# Nanobody variants against FtsZ-localized protein A

The target was the GST C-terminal domain of FtsZ-localized protein A from Caulobacter vibrioides.

Target sequence: DPAERAEARRLLQWFDRKFDNEVNGFLLHEKMEKRLLRMGAPDLAALRQGREALRMHLGYIESLLQTRDWLAGRRMSLADFAAAAHLSVIDYFGDVPWKDFQAAKTWYMKLKSRPCFRPILADRWPGLAPAAHY

Starting nanobody, numbered sequentially rather than by an antibody scheme: EVQLVESGGGLVQPGGSLRLSCAASGFTPIALYESWVRQAPGKGLEWIGRINFSGNTNYNPSLQSLVTISRDNSKNTLYLQMNSLRAEDTATYYCARIPPDGGELLDYWGQGTTVTVSS

Modelled complex:
């Protein structure tokens, strides 16, 4: 379906650029890269900014899922994979506020159970245990 | 196991350009994030930037105007393009996969490729 393919491309670009810049540019950088390179403690203002952006993006996912089985429509697409992959890195640290976003959580858990997604979840960072639910 | 091998370094004059390569041996179907770092003689590690699995990049603000990170998925190769090089860019350049295991950062990157910027 051309309309779903176009929507999937739009959402893929949304998560790979806007989410990556607004959320990962703060949360991933402050919590993972600075730790691995020993660049000091996380900047609390940057963490707040990234967490606020994360909540806005989760709200957007919730709004899409009100009328769709998957982010771009009736079928799973690369958009779902991209969004879930970005979220999985943040989920590793326990920073995703799933309690406030139940539809997004249900959607994410469906993706988490798929064989093509499991290799991402198997990655472990030394000295950095994943959150218990991960 | 995946091994990362950096290449493309060498001697270059100030103002010059170089493109460094990082080849991964073996198959790595999912590398969520890959990074370039450098270490100038006698100094600590400096983060250059990161690229995600779809090609979006984030850079160290102090280097952003000088560098471009890209990836060729068909060759499983990561690139660092450097322009307008200065003597202060003399360093050993490493590529790294995030996350590393419990060892030192060098356990997840190769031996590096050395860039010397000199007249």
């Amino acid at each position: 379906d051309p309309a779903e393919r176009a929507e999937a491309r739009r959402l893929l670009q949304w998560f790979d650029r806007k989410f990556d810049n607004e959320v990962n540019g703060f949360l991933l950088h402050e919590k993972m890269e600075k730790r691995l390179l020993r660049m000091g403690a996380p900047d609390l203002a940057a963490l707040r900014q990234g967490r606020e952006a994360l909540r806005m993006h989760l709200g957007y996912i919730e709004s899409l899922l009100q009328t769709r089985d998957w982010l771009a429509g009736r079928r799973m697409s690369l958009a779902d994979f991209a969004a879930a992959a970005h979220l999985s890195v943040i989920d590793y640290f326990g920073d995703v506020p799933w309690k406030d976003f139940q539809a997004a959580k249900t959607w994410y858990m469906k993706l988490k159970s798929r064989p093509c997604f499991r290799p991402i979840l198997a990655d472990r960072w030394p000295g950095l245990a994943p959150a218990a639910h991960y | 196991e995946v091994q990362l091998v950096e290449s493309g370094g060498g001697l270059v004059q100030p103002g010059g350009s170089l493109r460094l390569s990082c080849a991964a041996s073996g198959f790595t179907p999912i590398a969520l994030y890959e990074s370039w770092v450098r270490q100038a003689p006698g100094k600590g590690l400096e983060w250059i930037g990161r690229i995600n699995f779809s090609g979006n990049t984030n850079y160290n603000p102090s280097l952003q105007s000088l560098v471009t990170i890209s990836r060729d998925n068909s060759k499983n190769t990561l690139y660092l393009q450097m322009n307008s090089l200065r003597a202060e860019d003399t360093a050993t350049y490493y590529c790294a996969r995030i996350p590393p295991d419990g060892g030192e950062l060098l356990d997840y990157w190769g031996q590096g490729t050395t860039v010397t910027v000199s007249s």

All structures and effects described here are model-based predictions, and none was tested experimentally.

1. The binder was changed by I98V in CDR3, and what followed was a predicted impairment of binding. The mutation shortened a branched side chain by one carbon. Neither parent nor variant could be placed reliably on the target, so no contact explained the loss. Ile98 was retained.

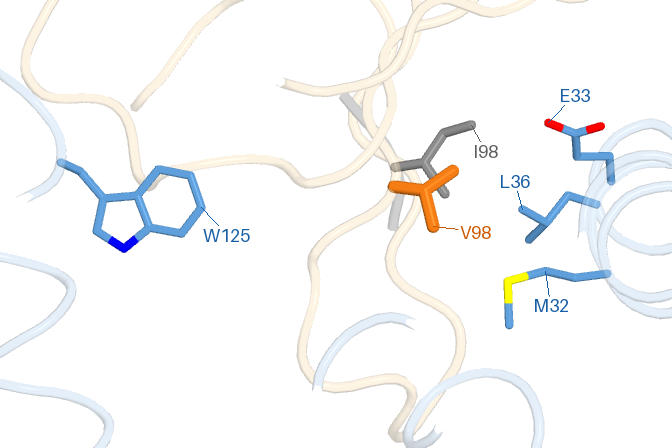
I98V with target Met32, Glu33, Leu36 and Trp125, showing the old side chain in gray, the new one in orange and target residues in blue. In every panel, a dashed line is a polar contact in that particular model; some don't hold up in repeat predictions, and the text doesn't count them.

2. Against the parent, the L32A variant roughly tied on predicted affinity. Trimming this CDR1 side chain to a methyl group left the binding mode unresolved, so the tie said little about the position. The parent was kept.

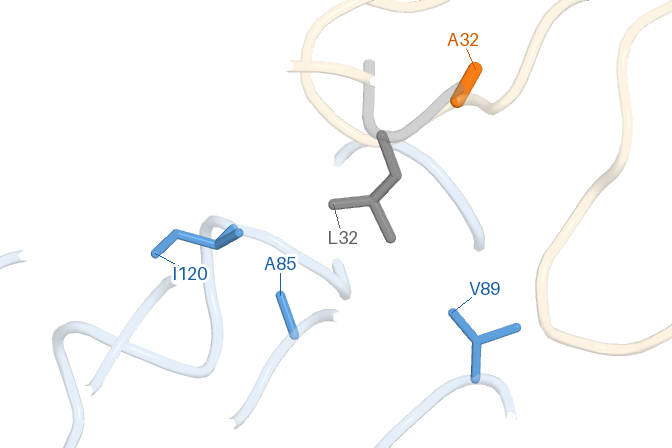
L32A with target Ala85, Val89 and Ile120.

3. With L32E engineered into the binder, the target was predicted to find it a probably looser partner. A negative charge replaced a hydrophobic side chain, but there was still no dependable arrangement of the complex to show what it faced. Leu32 stayed.

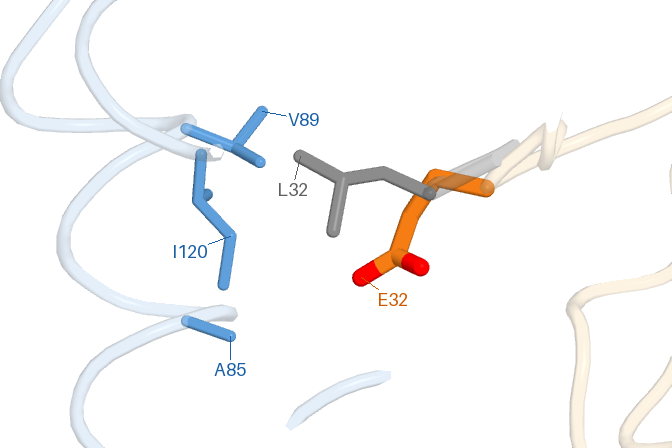
L32E with target Ala85, Val89 and Ile120.

4. For Y33L in CDR1, the computed call was far better. The binder now settled into a defined position, with its Leu33 against target Glu33 and Leu36. Leucine could offer a compact nonpolar surface to the target leucine and to the carbon stem of the glutamate, perhaps in a space too tight for tyrosine. This variant became the parent.

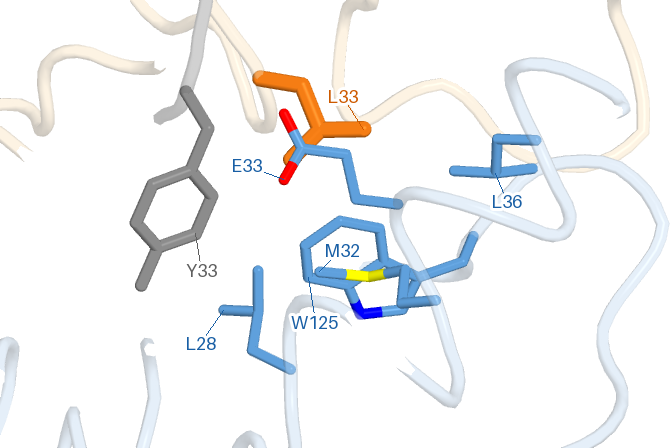
Y33L with target Leu28, Met32, Glu33, Leu36 and Trp125, the old binder overlaid on the new pose.

5. S54T, P100I and L106V together were a predicted impairment on this target. Binder residue 54 still met target Asp16, residue 100 moved from target Asp123 to Leu121, and residue 106 had no persistent partner before or after. The binder shifted, bringing its Val2 and Phe27 onto target Trp125 and its Thr28 into a hydrogen bond with the target Gly127 backbone. Meanwhile binder Leu32, Val37 and Arg50 came off target Trp125, Met39 and Leu28, respectively. No single mutation could be blamed, and all were dropped.

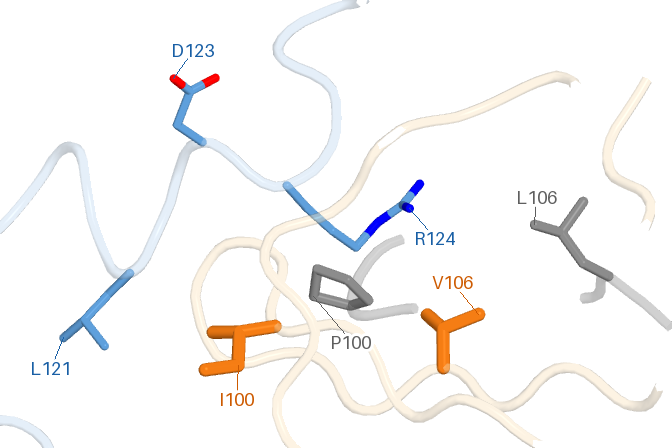
P100I and L106V with target Leu121, Asp123 and Arg124.

6. The binder was changed by P100I alone, with essentially no net effect on modelled binding. Pro100 in CDR3 had rested against target Asp123, whereas isoleucine only grazed Asp123 and Trp125. Binder Ile98 and Leu105 reached target Glu33 and Leu36, respectively, and the binder Pro99 backbone hydrogen-bonded to target Trp125, but binder Arg50 left target Leu28. These changes may have offset each other. Pro100 was kept.

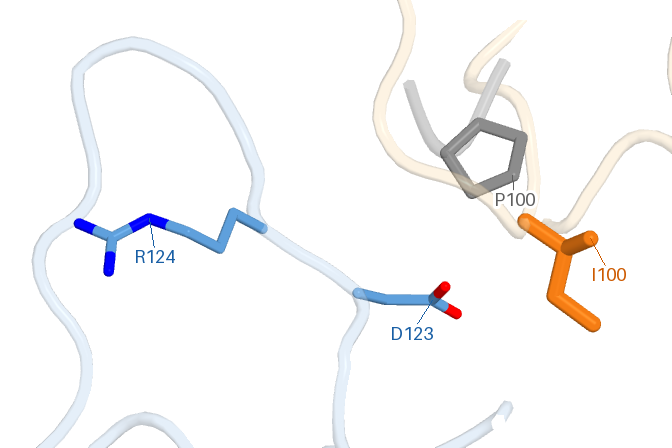
P100I with target Asp123 and Arg124.

7. Against the parent, the S54T variant lost on predicted affinity. Ser54 in CDR2 had sat against target Asp16, while threonine only brushed Asp16 and His86. Binder Asn56 exchanged its contact with target Arg17 and its hydrogen bond to Asp20 for hydrogen bonds to target Asp16 and His86. Binder Leu32 gained target Asp123, and binder Leu33 lost target Glu33. In this parent, the extra methyl group seemed to displace a useful polar network. The mutation was set aside.

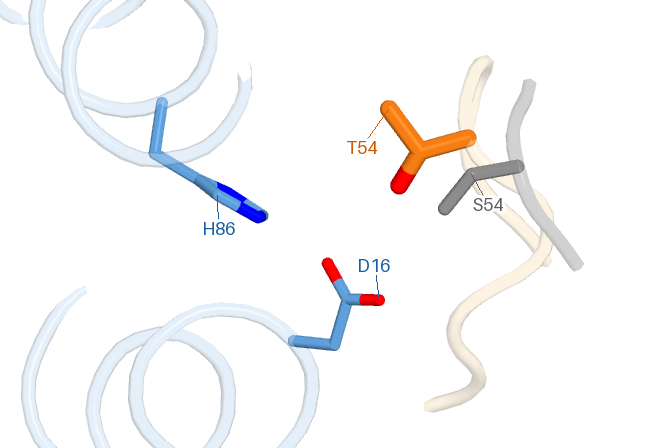
S54T with target Asp16 and His86, the old binder overlaid on the new pose.

8. With R50Q in the binder, the target was predicted to find it a far looser partner. Arg50 in CDR2 had lain against target Leu28 and Glu33 and formed a salt bridge with the glutamate. With the shorter, neutral glutamine, the binder no longer had a reliable placement. This suggested that arginine's charge and reach anchored the interface, and Arg50 remained.

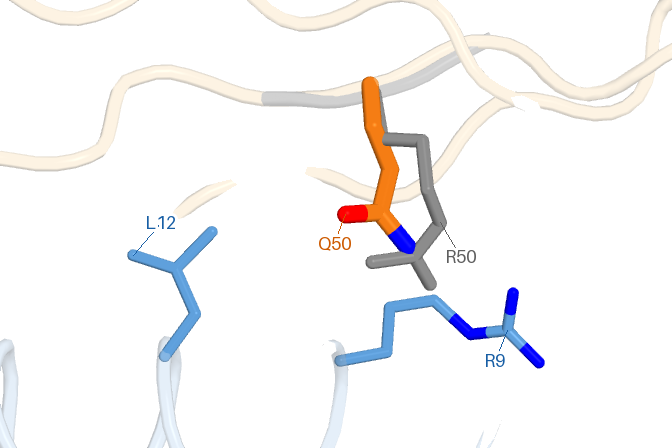
R50Q with target Arg9 and Leu12, the old binder overlaid on the new pose.

9. For F53A in CDR2, the computed call was better. Phe53 had leaned on target His86, whereas alanine made no lasting contact. Losing a contact did not itself explain the gain, though the large ring may have been awkward beside this polar patch. The new parent carried Y33L and F53A.

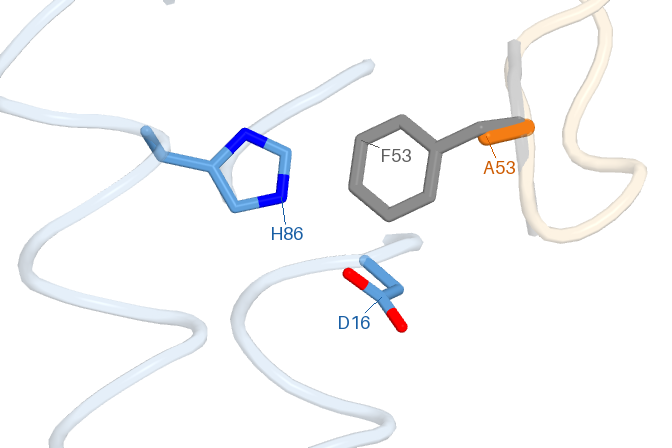
F53A with target Asp16 and His86.

10. P99G was a predicted impairment on this target. Neither residue at this CDR3 position touched the target consistently. Binder Leu33 traded target Glu33 for Leu28, binder Arg50 traded target Leu28 for a hydrogen bond to the Asn24 backbone, binder Leu45 gained target Met39, and binder Leu32 lost target Trp125. Proline restricts the backbone and glycine frees it, so a floppier loop was a plausible cause. Pro99 stayed.

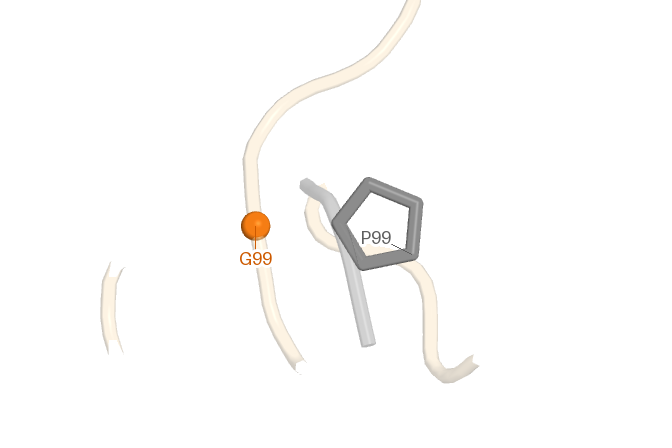
P99G, with no target residue near enough to be drawn.

11. The binder, now carrying F53A, was changed by P100I, and predicted binding stayed about level. Proline's contact with target Asp123 again gave way to glancing contacts with Asp123 and Trp125. Binder Leu33 and Leu45 picked up target Leu28 and Met39, respectively, while binder Arg50 swapped target Leu28 for a hydrogen bond to the Asn24 backbone. Extra hydrophobic bulk appeared to offer little beside an aspartate, and the parent stood.

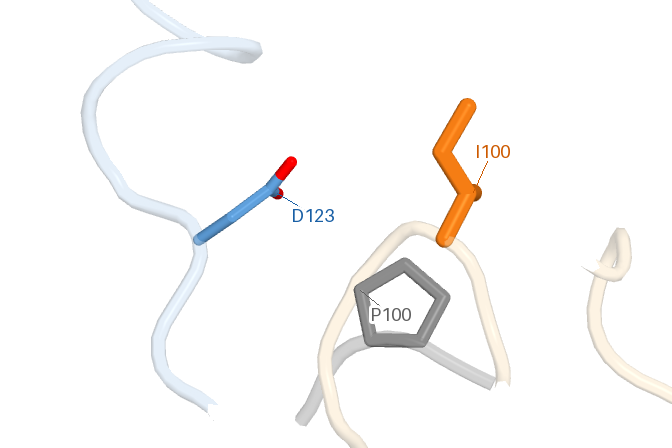
P100I with target Asp123, the old binder overlaid on the new pose.

12. Against the parent, the variant combining A53F, S54T and I98L lost heavily on predicted affinity. In the parent, Ser54 had met target Asp16, Ile98 had met target Leu36, and Ala53 had lacked a stable partner. The variant had no trustworthy binding mode to compare. It undid the helpful F53A, but the loss could not be divided among its mutations. None was carried forward.

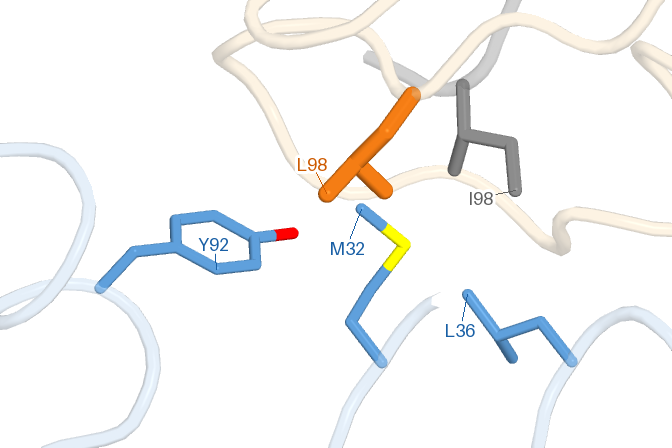
I98L with target Met32, Leu36 and Tyr92, the old binder overlaid on the new pose.

13. With A31S, S54T and L106V engineered into the binder, the target was predicted to find it a tighter partner. Binder Ser31, like the alanine before it, had no regular contact, Thr54 kept serine's contact with target Asp16, and Val106 newly skimmed target Arg38. The clearer gains lay elsewhere in CDR3: Ile98 and Tyr108 settled against target Pro126, and binder Gly103 formed a main-chain hydrogen bond with target Gly127. Better seating on this target loop may have produced the improvement, but no one mutation could be credited, and S54T alone had hurt an earlier parent. All three were carried forward.

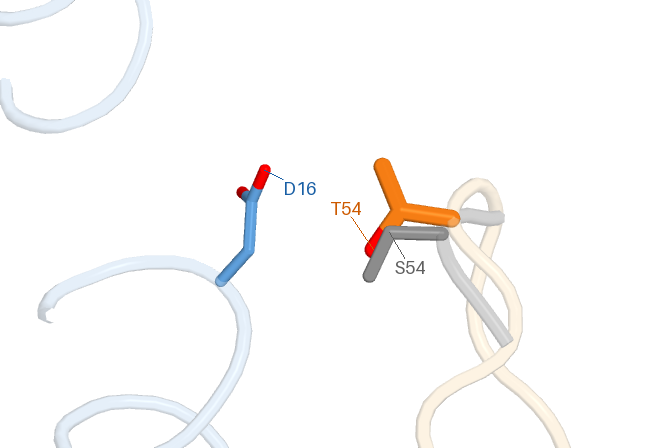
S54T with target Asp16.

14. For I98L alone, the computed call was worse. Binder Ile98 had bridged target Leu36 and Pro126, whereas leucine met Leu36 and Leu37. Binder Gly103 lost its hydrogen bond to target Gly127, binder Asn52 no longer pressed against target Asp20, and binder Leu33 moved from target Trp125 to Leu36. New contacts from binder Leu32 to target Met32 and binder Pro100 to target Trp125 did not compensate. Moving the side chain's branch point apparently spoiled the fit of CDR3 around target Pro126 and Gly127. Ile98 was retained.

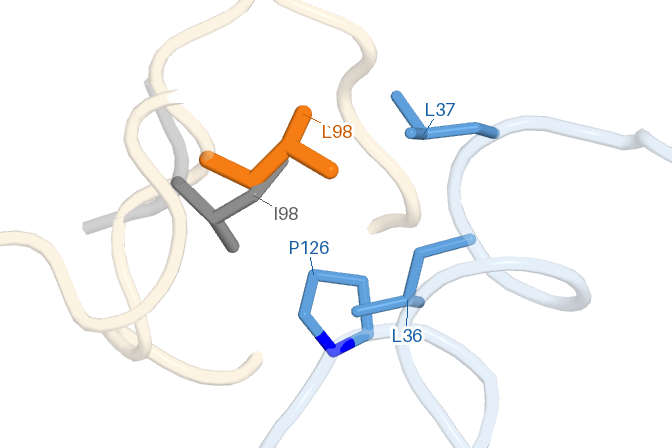
I98L with target Leu36, Leu37 and Pro126.

The best design was variant 13, which carried A31S, Y33L, F53A, S54T and L106V. It was predicted to bind far better than the starting nanobody, with a confidently modelled interface.

Final sequence: EVQLVESGGGLVQPGGSLRLSCAASGFTPISLLESWVRQAPGKGLEWIGRINATGNTNYNPSLQSLVTISRDNSKNTLYLQMNSLRAEDTATYYCARIPPDGGELVDYWGQGTTVTVSS

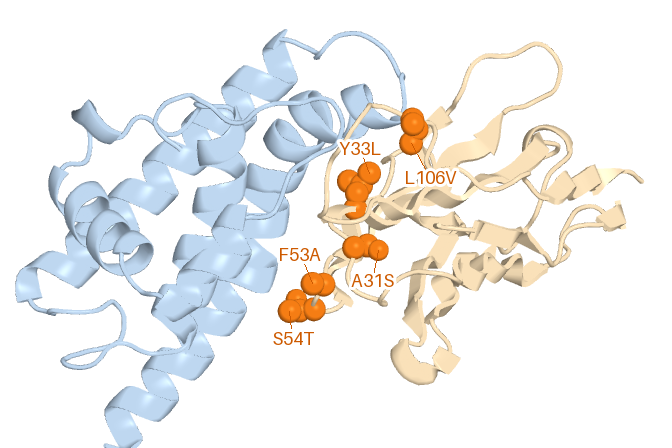
The whole final complex, with the target in pale blue, the binder in pale orange and side chains that differ from the start as orange spheres.

The predictions favored a binder organized around target Glu33, which took a salt bridge from binder Arg50 and hydrogen bonds from binder Ser35 and Trp47. The largest single-mutation effects pointed to a long, positive side chain at binder position 50 and a compact hydrophobic one at 33, where leucine lay against target Glu33 and Trp125.

In CDR3, the models preferred isoleucine at 98, spanning target Leu36 and Pro126, and proline at 99. Binder Pro100 and Gly102 made backbone hydrogen bonds with target Arg124, as binder Gly103 did with target Gly127, although position 100 also tolerated isoleucine. In CDR2, they preferred a small residue at 53, while threonine at 54 was favored only alongside Ser31 and Val106 in the Ala53 background.

Other modelled contacts were never probed by mutation. Binder Asn52, Asn56 and Asn58 hydrogen-bonded to target Asp20, and binder Asp107 paired with target Arg38. The hydrophobic framework residues Val37, Leu45 and Trp47 covered target Met39, and framework Trp109 lay on target Leu37.

In the binder, the predictions argued against aromatic bulk like tyrosine at 33 or phenylalanine at 53, neutral glutamine at 50, valine or leucine at 98, glycine at 99 and, less certainly, glutamate at 32.